Our target was a heavy-metal-associated domain-containing protein from Fodinibius, possibly just one domain of it: MQQSMKEKNIISENLKVLVFSSDINTRIKANRTKKELMALDGVYRADVDLDDPDKVLRIECHPQYEAALIEEKMTKLGFRSDRLI

We started from this 94-residue minibinder: MSFFRRARRAFSGVLSEEYRREAERIVRLIEERIRKRFGLSEEELRELGEFLRREYYERMVEELGEAENVQEAMYRLFKEGRRAAEEYIRRRRQ

A model of the two together, with the target as the first chain:
């Protein structure tokens, strides 16, 4: 079941979407986070929505990317994050 | 819901069940974020859950089943449902 769902949903091109809550609360922090995350191999886009009540961080990455790598990087940058999607 | 959409779900019964699980996950995420942010009582949480399942659940299932990228649809549905949940709680507390 999980394999069938994964094959239908994930094998749409070369893109995986990950979404996290965060405590990033200024534009300066958001811009630095975007730069640092996009430097990671396999991360194609990183956006922080400062107007979102959960300060959502949205990541576009390769289909095999592990969400834990994002969480580890966020911790090193000094931010809290929790995976939502 | 049109006849064609209902018939389409019947053809995709296994996948529809998986999308029902994803919709339930979205509802639970909204409940937890709103409970935490507003400090909901157990009664308020129960009522919010009933509201979300009554007003949003079937739409979430439908849109997930039609989405080109399910994760992107889940994110959009989470944001929309969370906004509705916030409005519901604020009005209830007036």
């Amino acid at each position: 079941m999980q394999q069938s769902m994964k094959e239908k949903n994930i094998i749409s091109e070369n893109l995986k979407v990950l979404v996290f809550s965060s405590d990033i609360n200024t534009r300066i922090k958001a811009n630095r986070t975007k730069k640092e995350l996009m430097a990671l191999d396999g991360v194609y886009r990183a956006d922080v929505d400062l107007d979102d009540p959960d300060k959502v961080l949205r990541i576009e990455c390769h289909p095999q990317y592990e969400a834990a790598l994002i969480e580890e990087k966020m911790t090193k940058l000094g931010f809290r994050s929790d995976r939502l999607i | 819901m049109s006849f064609f959409r209902r018939a389409r779900r019947a053809f995709s019964g296994v996948l529809s069940e998986e999308y029902r699980r994803e919709a339930e996950r979205i509802v639970r995420l909204i409940e937890e974020r709103i409970r935490k942010r507003f400090g909901l009582s157990e009664e308020e949480l129960r009522e919010l859950g009933e509201f979300l399942r009554r007003e949003y659940y079937e739409r979430m299932v439908e849109e997930l089943g039609e989405a080109e990228n399910v994760q992107e649809a889940m994110y959009r549905l989470f944001k929309e449902g969370r906004r509705a949940a916030e409005e519901y709680i604020r009005r209830r507390r007036q």

The site combined strands carrying the target's V17, V19, S21, R58, E60, L84 and I85 with loops carrying D49, D52, P53, D54 and V56. The binder faced it with helices 1 and 3. All effects on binding were estimated from modeled structures, and none was tested experimentally. Each candidate was made from, and compared with, the best design so far, which we called the reference.

The first candidate combined L15P in helix 1 with K79A in helix 3. L15 had no steady target contact, and K79 only grazed the target's D52. Predicted binding was greatly reduced, and the binder could not be placed reliably. Proline may have disrupted helix 1, although the two changes were not separated.

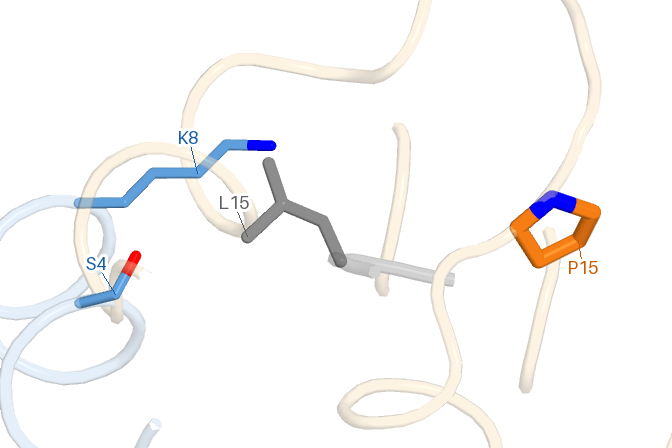
L15P laid onto the reference pose, with the old side chain gray, the new one orange and target S4 and K8 blue. Here and below, any dashes link polar atoms that lie close in one sampled model; a bond that most other predictions lack is treated as absent in the text.

Next came Y75F, which removed the hydroxyl from a helix 3 tyrosine lying against the target's V19, V56 and R58. The predicted effect was positive, and this became the reference. Phenylalanine kept all three contacts, while binder E72 gained one with target V17. A less polar ring probably suited the two valines better.

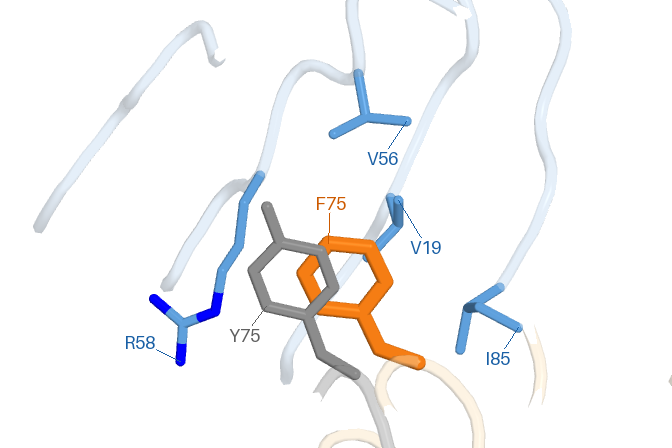
Y75F with target V19, V56, R58 and I85.

E72M and F75M then put two methionines into helix 3. E72 had touched target V17 and formed a salt bridge with R58, close to the like-charged E60; F75 had covered target V19, V56 and R58. This candidate underperformed in silico. M72 touched target V17 and R58, M75 kept V19 and R58, and binder K79 reached target D49 and V56. Losing the bridge to R58 may have outweighed those gains, but either change could have been responsible.

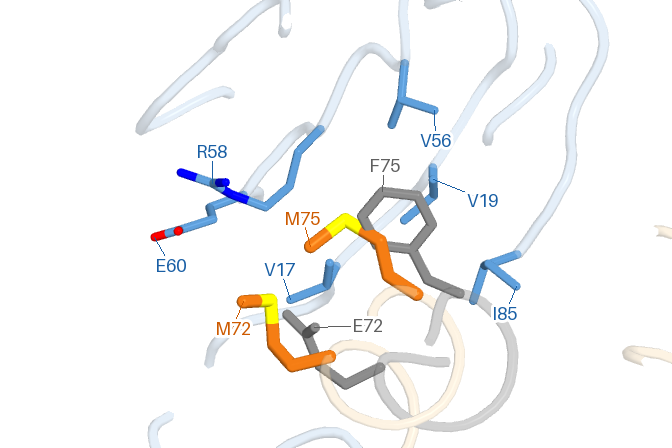
E72M and F75M with target V17, V19, V56, R58 and E60.

Q71H and F78V altered two other helix 3 residues: Q71 had rested on target V17 and I85, and F78 on target L84. The result was a much poorer predicted binder, with no dependable pose. Valine, short and ill suited to helices, may have left L84 uncovered, though histidine could also have contributed.

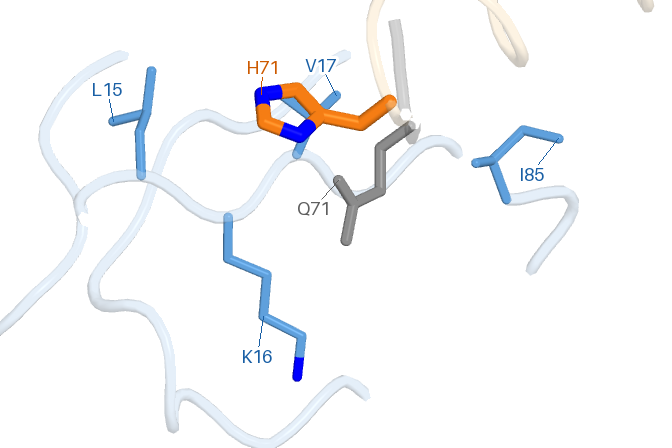
Q71H laid onto the reference pose, with target L15, K16, V17 and I85.

F75V replaced the ring over target V19, V56 and R58 with a small branched side chain. Predicted binding was reduced. V75 touched only target I85, and binder Q71 and E72 both lost target V17. Valine was probably too short to fill the original space.

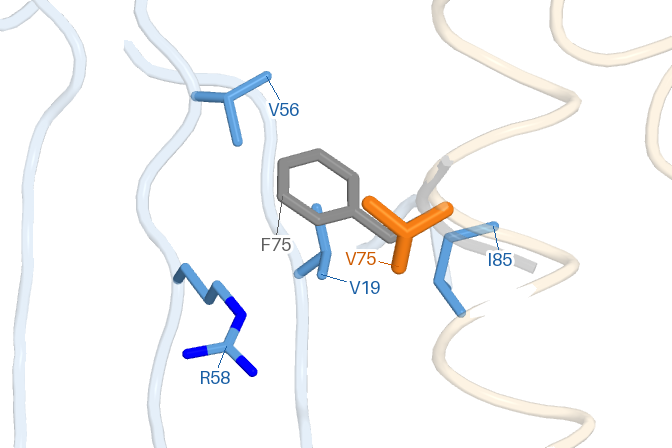
F75V with target V19, V56, R58 and I85.

Farther along helix 3, R82W replaced an arginine that formed salt bridges with target D52 and D54 and leaned on P53. The predicted effect was strongly negative, and no credible complex emerged. A bulky, neutral ring presumably could not stand in for a positive charge beside two aspartates.

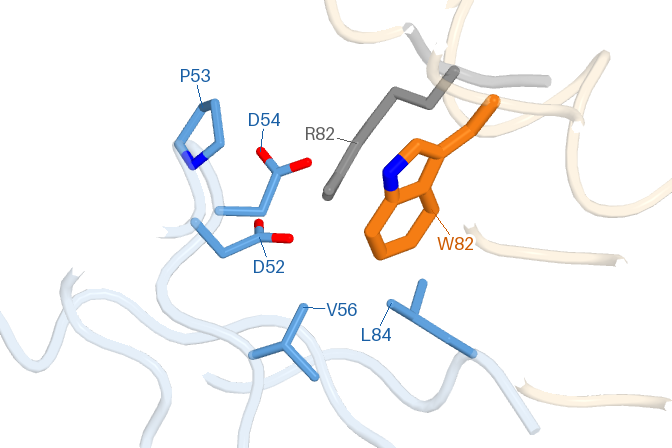
R82W with target D52, P53, D54, V56 and L84.

E86I changed a helix 3 glutamate that only brushed target P53. This was a poorer predicted binder. Isoleucine made equally little contact, while binder R25 lost a hydrogen bond to the backbone of target L84, and binder E72 moved away from target E60. The local contacts did not explain the result.

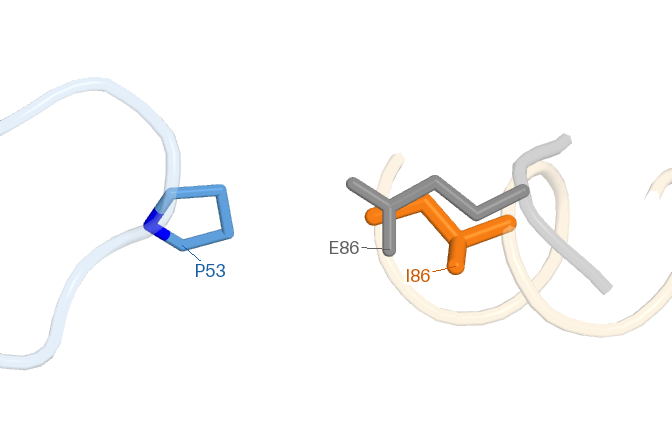
E86I with target P53.

R82H put histidine in place of the arginine contacting target D52, P53 and D54. It underperformed by a wide margin in silico, leaving the binder's placement uncertain. Histidine is shorter and mostly uncharged at neutral pH, so, like tryptophan, it probably left the acidic loop short of a partner.

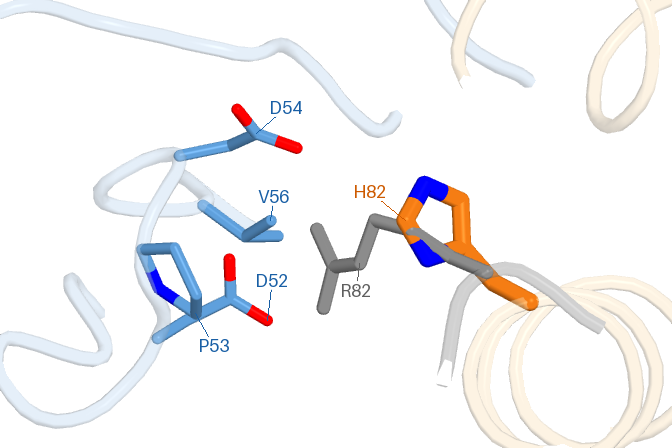
R82H with target D52, P53, D54 and V56.

Over in helix 1, R33N replaced an arginine that lay against target D54 and L84 and formed a salt bridge with D54. Predicted binding was sharply reduced. Asparagine still hydrogen-bonded to D54, but the pose shifted: binder R25 and L29 lost target L84, and binder E72 lost target V17. A short, neutral donor was apparently no substitute for arginine's reach and charge.

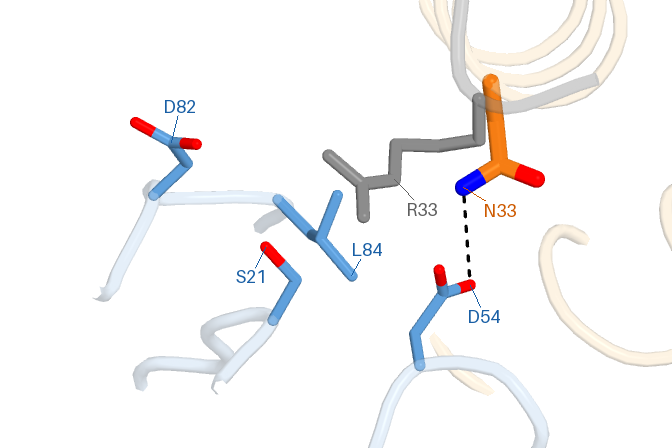
R33N with target S21, D54, D82 and L84.

The next candidate paired F75L with R82K. F75 had sat on target V19, V56 and R58, while R82 had engaged target D52, P53 and D54. Predicted binding was improved, and both changes were carried into a new reference. L75 kept V19 and R58, and K82 kept both salt bridges without touching P53. Binder K79 now bridged to target D49 and lay against V56, while binder R33 lost target L84. Keeping hydrophobic packing and positive charge while recruiting K79 may have helped, but neither change could be credited alone.

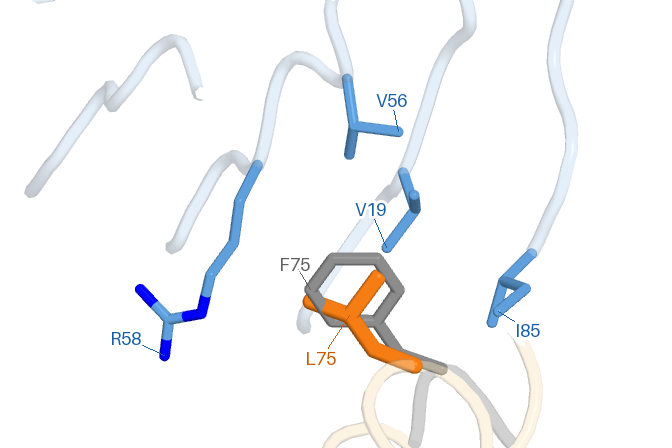
F75L with target V19, V56, R58 and I85.

L29F came together with E72V. L29, in helix 1, had touched target L84, and E72 had paired with target R58 near E60. The predicted effect was strongly negative, with no pose reliable enough to interpret. Crowding at L84, loss of the salt bridge, or both could have been the cause.

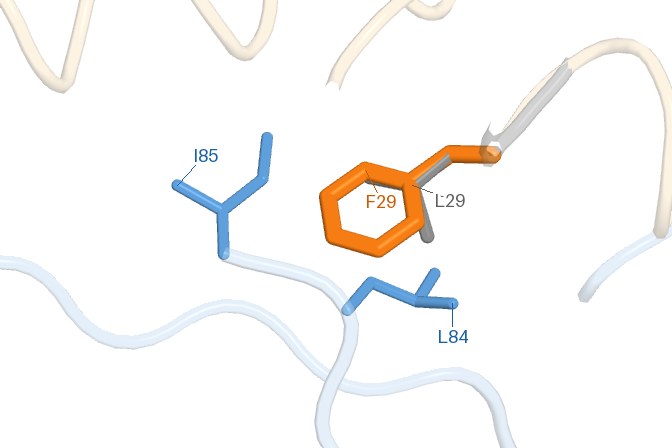
L29F laid onto the reference pose, with target L84 and I85.

L29E exchanged that same leucine on target L84 for an acidic residue. The candidate underperformed the reference in silico. E29 touched target L84 and I85, and binder R25 and F78 also reached I85, but R25 lost its hydrogen bond to the L84 backbone. The extra contacts probably did not repay that loss and the cost of placing a charge against hydrophobic side chains.

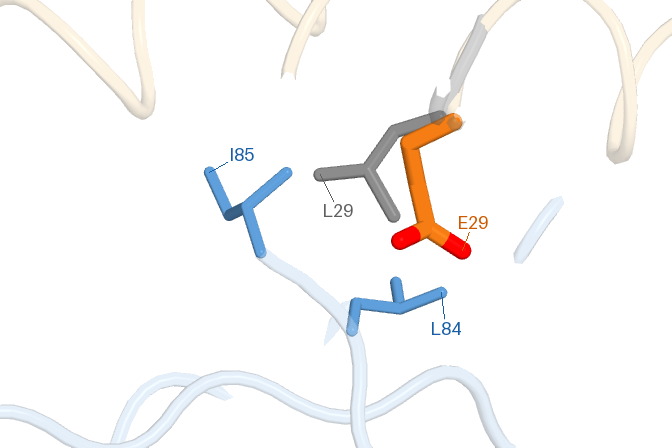
L29E with target L84 and I85, the old binder laid onto the new pose.

With R33Y, an aromatic ring replaced the arginine that lay against target D54 and paired with its charge. This was a far poorer predicted binder, without a well-defined pose. Tyrosine, like asparagine, can donate a hydrogen bond, so the missing charge again seemed the likely reason.

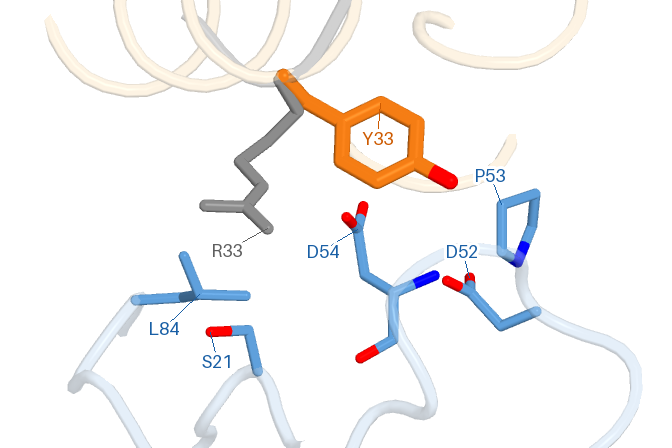
R33Y laid onto the reference pose, with target S21, D52, P53, D54 and L84.

E72R reversed the charge that paired with target R58, while F78M replaced the ring on target L84. Together they reduced predicted binding. R72 formed a salt bridge with target E60 but sat close to the positive R58, and M78 still touched L84. The new charge pairing may have been less favorable, or methionine may have fitted less snugly.

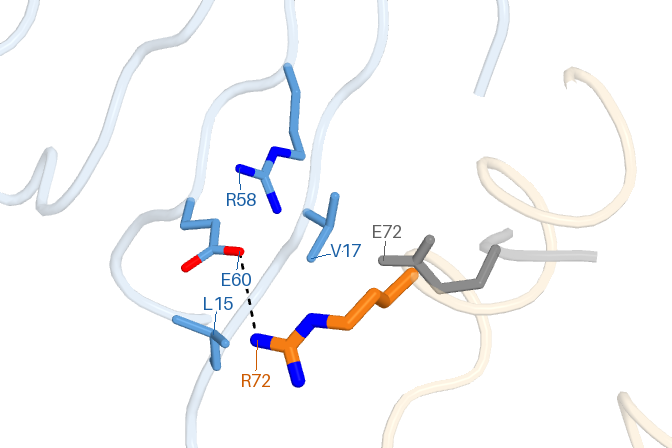
E72R with target L15, V17, R58 and E60.

Q71M and K82R changed the glutamine on target V17 and the lysine bridging target D52 and D54. The predicted effect was negative. M71 touched target V17 and I85, and R82 kept both bridges and regained target P53. The pose shifted, however: binder L75 traded target R58 for I85, and binder K79 lost target V56. That rearrangement may have been costly, though it could not be assigned to either change.

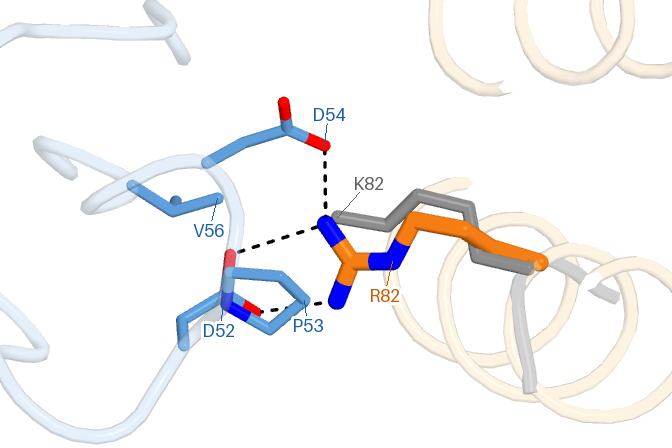
K82R with target D52, P53, D54 and V56, the old binder laid onto the new pose.

R33V put a small hydrophobic residue where arginine had bridged to target D54. Predicted binding was greatly reduced, and no trustworthy pose remained. Three chemically different neutral replacements now suggested that this salt bridge helped anchor helix 1.

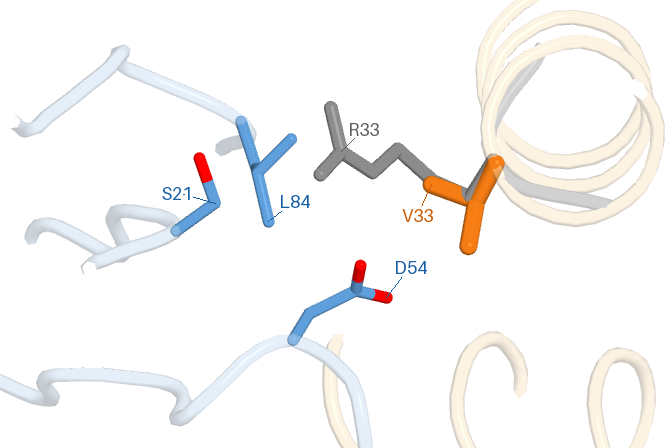
R33V laid onto the reference pose, with target S21, D54 and L84.

R37F and F78V changed both contacting helices, where R37 had rested on target P53 and F78 on target L84. The pair underperformed severely in silico and could not be positioned with confidence. Both candidates containing F78V had fared this way, which cast suspicion on the valine, but it was never tried alone.

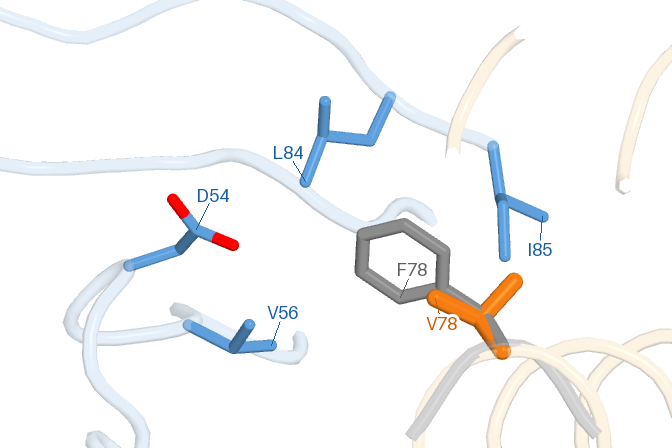
F78V laid onto the reference pose, with target D54, V56, L84 and I85.

The best design overall differed from the start by Y75L, reached by way of phenylalanine, and R82K. It was a far better predicted binder than the starting design, with a confidently modeled interface, and had this sequence: MSFFRRARRAFSGVLSEEYRREAERIVRLIEERIRKRFGLSEEELRELGEFLRREYYERMVEELGEAENVQEAMLRLFKEGKRAAEEYIRRRRQ

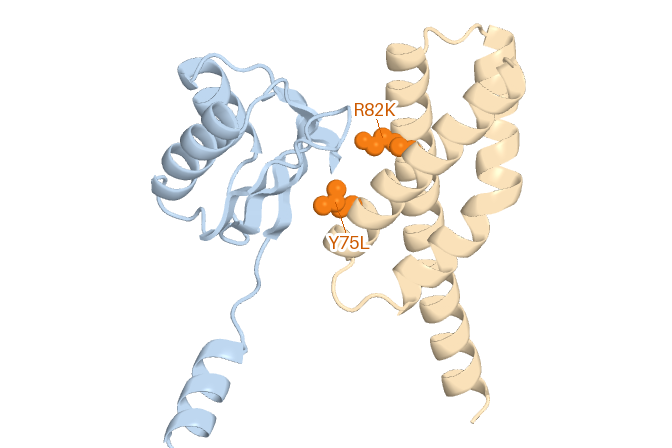
The whole final complex, with the target pale blue, the binder pale orange and the side chains changed by Y75L and R82K as orange spheres.

What did this target want from a binder? The predictions favored long, positive side chains facing its acidic loop residues: binder R33 at target D54, K82 at D52 and D54, and K79 at D49. Arginine also made the bridges at position 82. Over the strands, they favored leucine or phenylalanine at binder position 75 against target V19 and R58, and keeping binder L29 and F78 on target L84 and binder E72 opposite target R58, although positions 72 and 78 were only changed in combinations. Binder R25, R37, Q71 and M74 completed the interface at the target's L84 backbone, P53, V17 and I85, respectively.

The predictions most clearly disfavored neutral residues at binder positions 33 and 82. They also went against valine at 75, glutamate at 29 and isoleucine at 86 and, less certainly, valine at 78 and proline within helix 1. They favored matching charge and side-chain size to each patch over simply adding contacts.